Side-chain changes in a minibinder against a bacteriocin transport accessory protein

An arginine in a loop of the target, a bacteriocin transport accessory protein from Bacilli, put a positive charge close to an arginine of the starting binder. That 63-residue minibinder laid two helices against the target, paired a strand with a target strand, and rested its tail on a largely nonpolar patch.

Target sequence: MGIIKGNIETGGIKELHAKRLVSLLKSNKKYYLYIGFQECPYCRDFSETLREFSSNANLPIYYFNLNSGNSKLNESDKKFIEKVLNESVNLRGTPTFLKIEKKKIIAKFEGSQTTIRDLNDIN

Starting binder sequence: NPVSRRAVRSALGILLFDDGASEDDRRAARQVFVDAGARAFPGGRRRRYRRRGGPKPPDLEDA

Predicted starting complex, target first:
């Protein structure tokens, strides 16, 4: 993901900082959310599959980079994002790819063995 | 063997909420996620939440 930048021109992947992630998670929007970071070799492997998927994705794809730091969040937002990631997402590793609709997790794929076919099946 | 959920949760706290964490601490925390990722889930893990007859989709509002 660090090799692939988000790009409005392609309808592609948009990187979020923690404050924007909080706003997104509280919205009623439909979207994909990818969680990873550049130094993770499995995330680099997955980024190839994600780039291929992004060319025909039917919803916006957001990227939350675990390197991005969160010192600007107030305490309420920190507790919210911690609880969402630990409980609702049950984040256990990277890469993690989610389909979220109206505040519900519709699908979760964990690991770089996620295929383009897996992603197309939830498109 | 999979990395424990407690270790993952602690690592997340370091990365997101510990403003005083050293770069060494942050690097170790990120490594927890690498170790827990695809190598800790042989064949990957896929979940699709059905609307009826299966587990309810996790709700972000419950957080």

All structures and binding effects here were computed rather than measured, and may be mistaken. Each mutant was compared with the parent, the best design up to that point, and every change was made in the binder.

R39→W, in the second helix, ranked about the same as the parent and was not kept. Neither arginine nor tryptophan made a lasting contact with the target, so the large ring probably had little to contribute there.

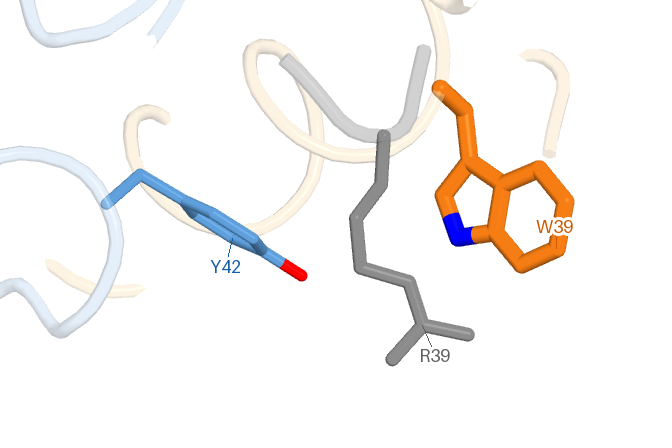
R39→W near target Y42, with the old side chain in gray, the new one in orange and the target in blue. Here and below, any dashes link polar atoms that lie close in one sampled model; the text counts only contacts that most of the models share.

P42→G, in the loop after that helix, also left the ranking about where it was. Proline had only grazed target Q113, whereas glycine hydrogen-bonded to it through the backbone. Binder R30 meanwhile stopped packing against target N67. The flexibility of glycine may have offset the new bond, and proline stayed.

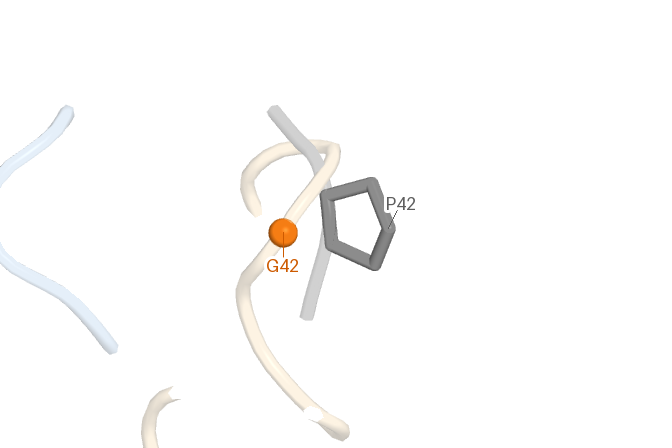
P42→G, with no target residue near enough to be drawn.

F33→M, in the second helix, ranked better and became the parent. Phenylalanine had lain against target L66, L91 and G93. Methionine kept these and reached target F37, although the backbone hydrogen bond to target T94 was lost. Binder L12 shifted from target L85 to L66 and L91, and binder F41 met target G93. A flexible nonpolar chain may have fitted this patch more easily than a rigid ring.

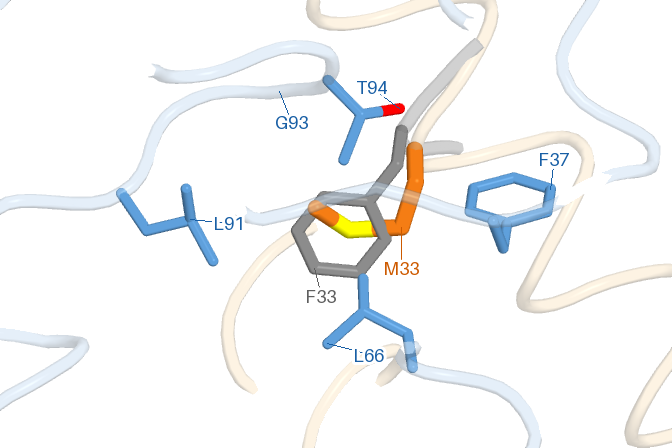
F33→M among target F37, L66, L91, G93 and T94.

In the tail, E61→S ranked better and was carried forward. Glutamate had packed against target K103 and formed a salt bridge with it, while serine hardly reached it. Elsewhere, binder R48 settled on target F109, and the tail gained a backbone hydrogen bond to target K83 while losing one to S88. The lost salt bridge did not explain the gain, which may have come from these adjustments.

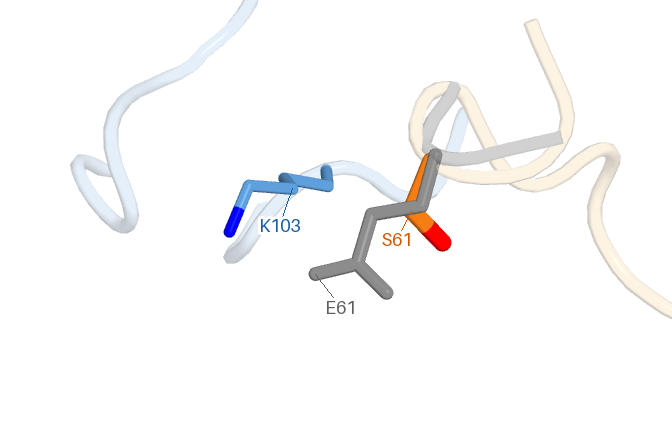
E61→S beside target K103.

P58→Q, also in the tail, ranked worse and was dropped. Both residues made a backbone hydrogen bond with target I105, but only proline nestled against target S88 and I105. The binder's strand also lost its backbone bond from R45 to target E110. The proline ring may have held the tail in a shape that suited this surface.

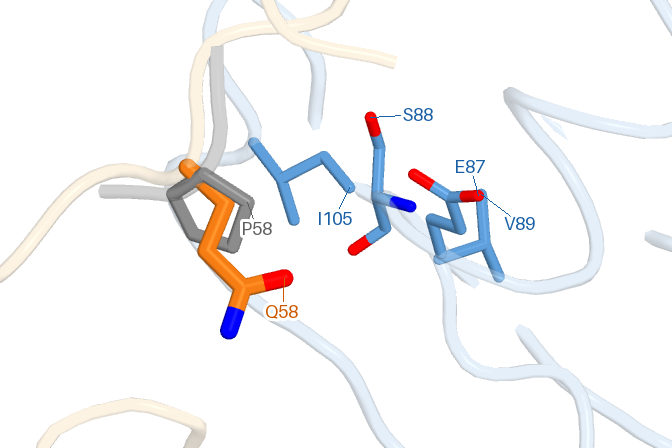
P58→Q with target E87, S88, V89 and I105.

With R51→E, in the loop after the strand, the mutant ranked better and took over as parent. Arginine had found no stable partner, but glutamate formed a salt bridge with target K104. The bond from binder D62 to target K83 disappeared. An acidic side chain plausibly suited this lysine-rich stretch of the target.

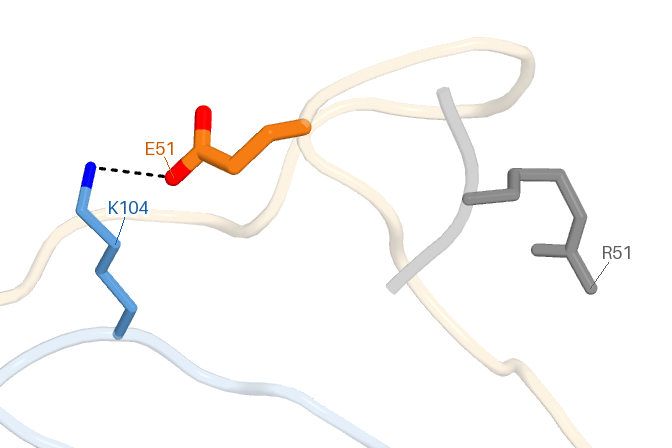
R51→E beside target K104, with the old binder laid onto the new pose.

R5→E, in the first helix, ranked worse, so arginine was retained. It had hydrogen-bonded to target N90 while sitting near the like charge of target R92, the loop arginine. Glutamate only brushed N90 and formed no salt bridge with R92. Removing a possible repulsion apparently did not make up for the reach and hydrogen bonding of arginine.

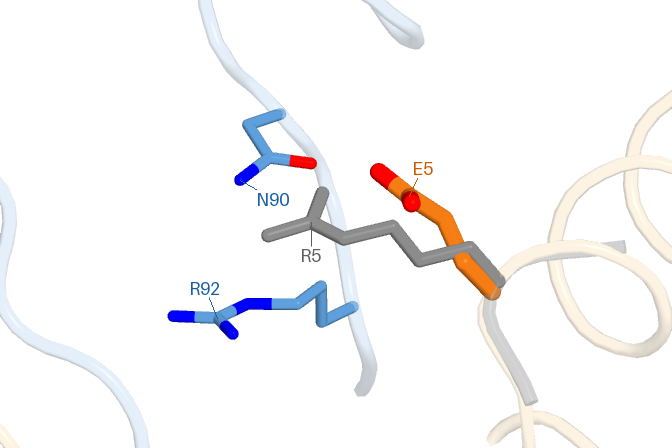
R5→E with target N90 and R92.

The strand change R47→V ranked about level with the parent and was set aside. Valine removed a positive charge near target R92 and K108 and preserved the backbone hydrogen bond with K108, while binder Y49 gained contact with target A107. Backbone pairing seemed to matter more here than the side chain.

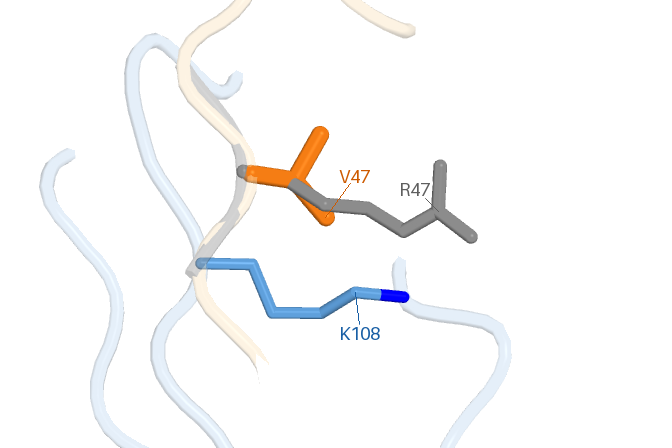
R47→V beside target K108.

V8→H, in the first helix, ranked far worse and was discarded. Like valine, histidine leaned on target R92, and it added a hydrogen bond to that residue's backbone. However, binder L16 lost target L66, binder M33 lost target F37, and the salt bridge from binder E51 to target K104 broke. The larger, polar ring may have shifted how the whole binder sat.

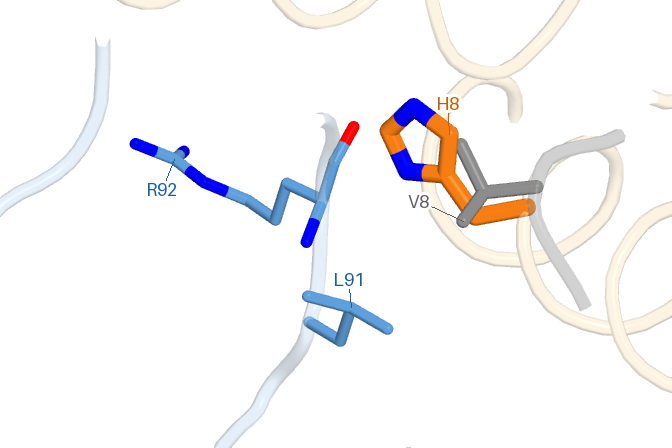
V8→H with target L91 and R92.

Back in the tail, P58→I ranked worse, and proline stayed. Isoleucine preserved both the packing against target S88 and I105 and the backbone bond, though binder L60 lost touch with target L25. Since polar and nonpolar replacements both fell short, the backbone constraint of proline probably mattered beyond simple packing.

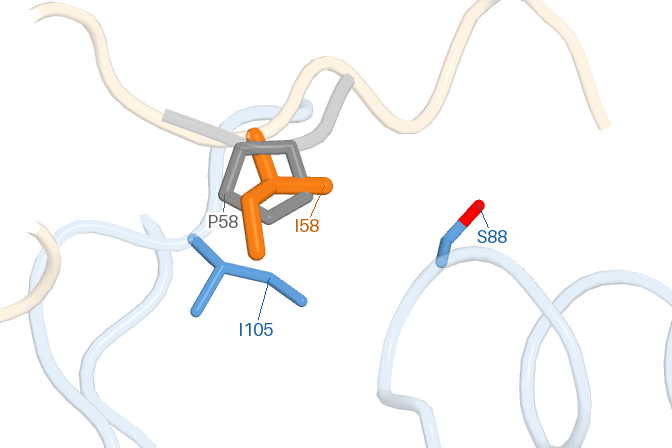
P58→I with target S88 and I105.

The first-helix mutant L12→K ranked worse and went no further. Leucine had rested on target L66 and L91. Lysine kept L91 and hydrogen-bonded to its backbone and to target N86, but gave up L66. Among other shifts, binder F41 left target R92 and E110, and binder E51 lost its salt bridge. The new bonds probably did not repay the cost of placing a charge among leucines.

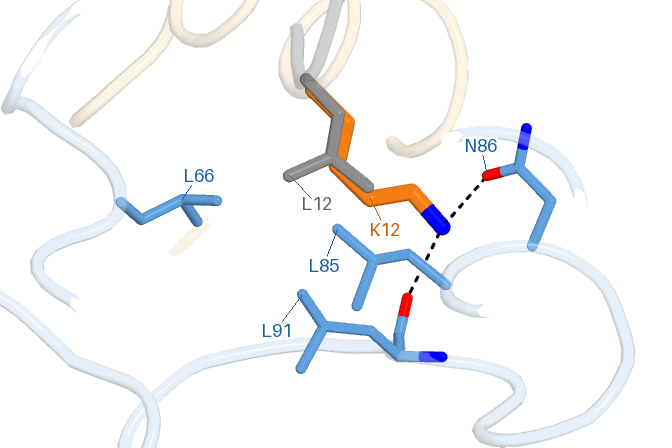
L12→K among target L66, L85, N86 and L91.

D59→Q, in the tail, ranked worse and was not adopted. Both side chains lay against target K104. Glutamine added a backbone hydrogen bond to target S88, while binder A63 slipped off target V84. Losing a negative charge beside the lysine may have been the cost, although aspartate formed no salt bridge in this parent.

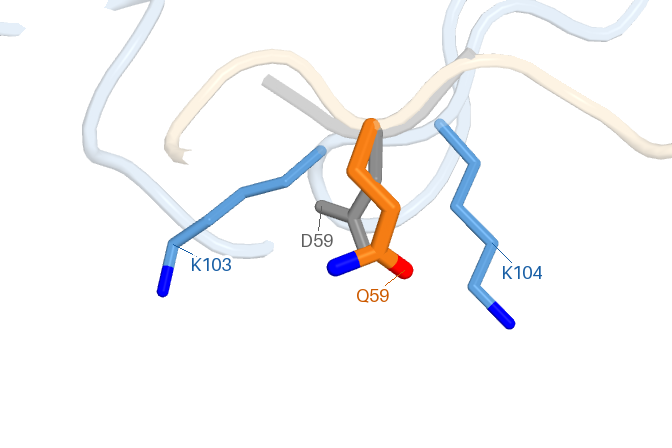
D59→Q with target K103 and K104.

A40→N, at the end of the second helix, ranked far better and became the new parent. Alanine had scarcely touched target R92, whereas asparagine hydrogen-bonded to its backbone. The backbone of binder V3 also gained a bond to R92, and no contact was lost. The short amide side chain seemed to secure this target loop without disturbing the packing nearby.

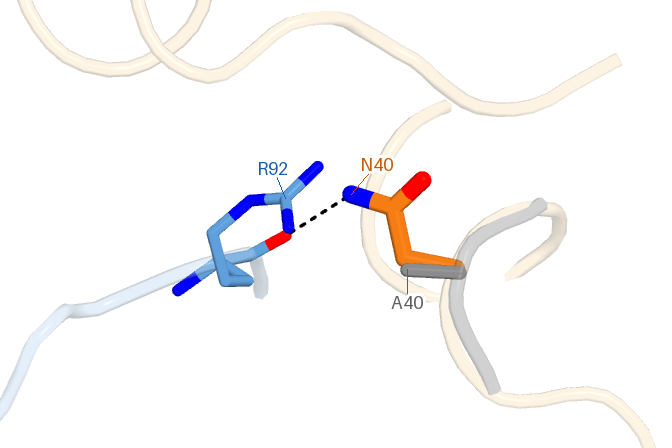
A40→N beside target R92.

L12→F made little difference to the ranking, and leucine remained. Phenylalanine held on to target L91 and exchanged L66 for L85 and N86. Binder L15 took up the contact with target L66, and binder R9 formed a salt bridge with target E82. Together with the lysine mutant, this suggested that nonpolar character counted for more than exact shape at position 12.

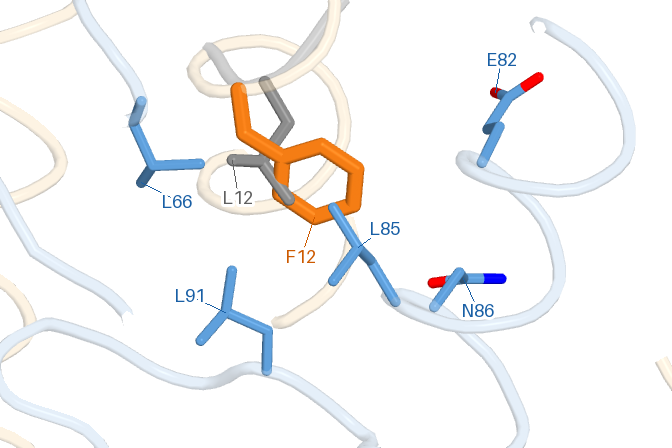
L12→F among target L66, E82, L85, N86 and L91.

R9→K, in the first helix, ranked on a par with the parent, which stayed in place. Lysine lay against target N86 as arginine had, and no other contact changed. Either long, positive side chain appeared to serve.

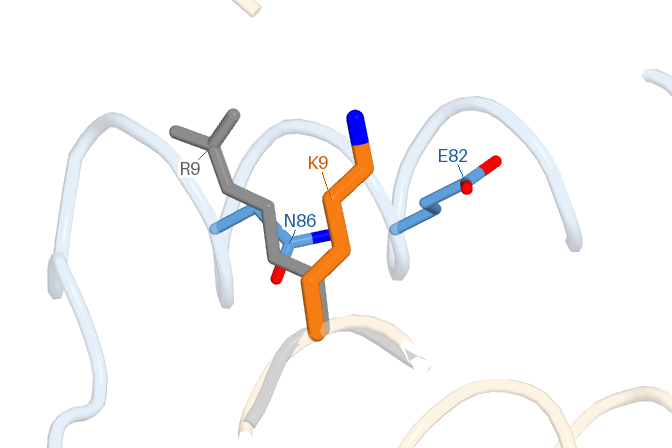
R9→K with target E82 and N86.

The V8→I mutant ranked about the same and was not carried forward. Isoleucine kept valine's contact with target R92, binder N40 now packed there too, and the backbone of binder P42 bonded to target Q113. Unlike histidine, a slightly larger aliphatic side chain seemed easy to accommodate.

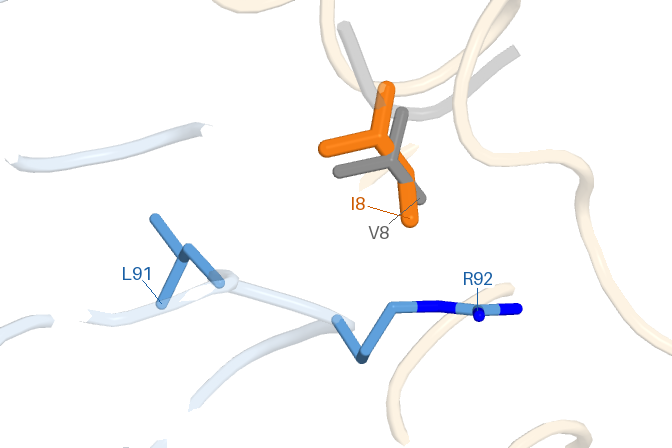
V8→I with target L91 and R92.

V34→F, in the second helix, ranked worse, so valine was kept. Both residues touched target F37, C40, P41 and Y42. Binder M33 gained a backbone bond with target T94, but binder F41 came away from target G93 and G111. The ring reached no new partner, and its bulk may have displaced the binder's following loop.

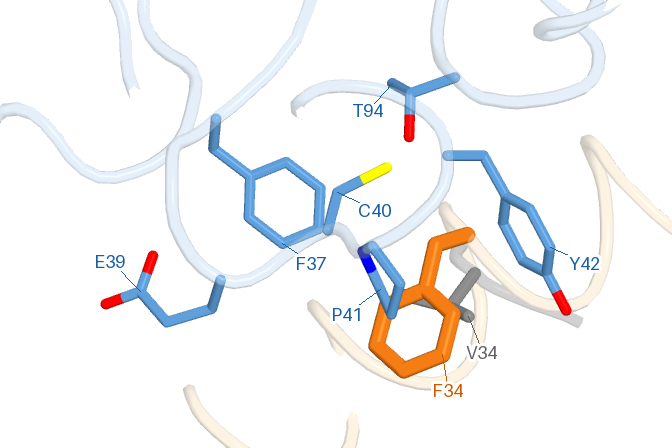
V34→F among target F37, E39, C40, P41, Y42 and T94.

The best design overall carried F33→M + A40→N + R51→E + E61→S. It ranked far better than the start, and its interface was predicted with confidence.

Final binder sequence: NPVSRRAVRSALGILLFDDGASEDDRRAARQVMVDAGARNFPGGRRRRYRERGGPKPPDLSDA

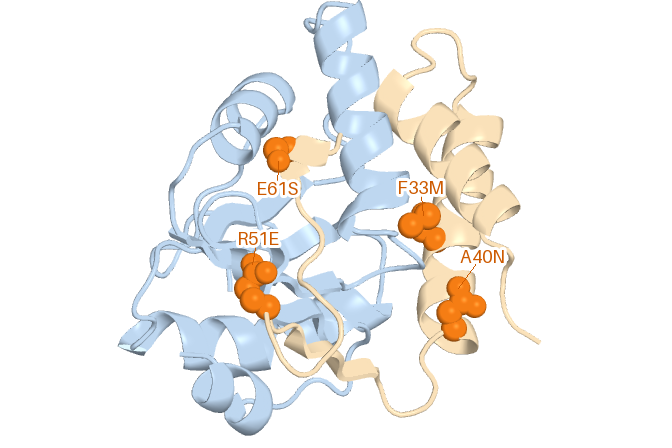
The final complex, with the target in pale blue, the binder in pale orange and the side chains that differ from the start as orange spheres.

Against this target, the predictions favored nonpolar side chains of suitable size on the binder's helices: methionine at 33 against target F37 and L66, valine at 34, leucine or phenylalanine at 12, and valine or isoleucine at 8. Around target R92, they favored asparagine at binder position 40, bonding to the target backbone, and arginine over glutamate at 5. After the binder's strand, they preferred acidic residues at 51 and 59 near target K104, proline at 58, and serine over glutamate at 61.

The modelled interface also rested on backbone pairing by binder R45, R47 and Y49, on the salt bridge from binder R46 to target D118, and on nonpolar packing by binder L16, F17, F41 and L60, though of these only R47 was varied. Binder positions 9, 39, 42 and 47 tolerated the replacements tried. The predictions argued against histidine at 8, lysine at 12, a bulky ring at 34 and the loss of proline at 58, even where the new residue kept the local contacts or added a hydrogen bond.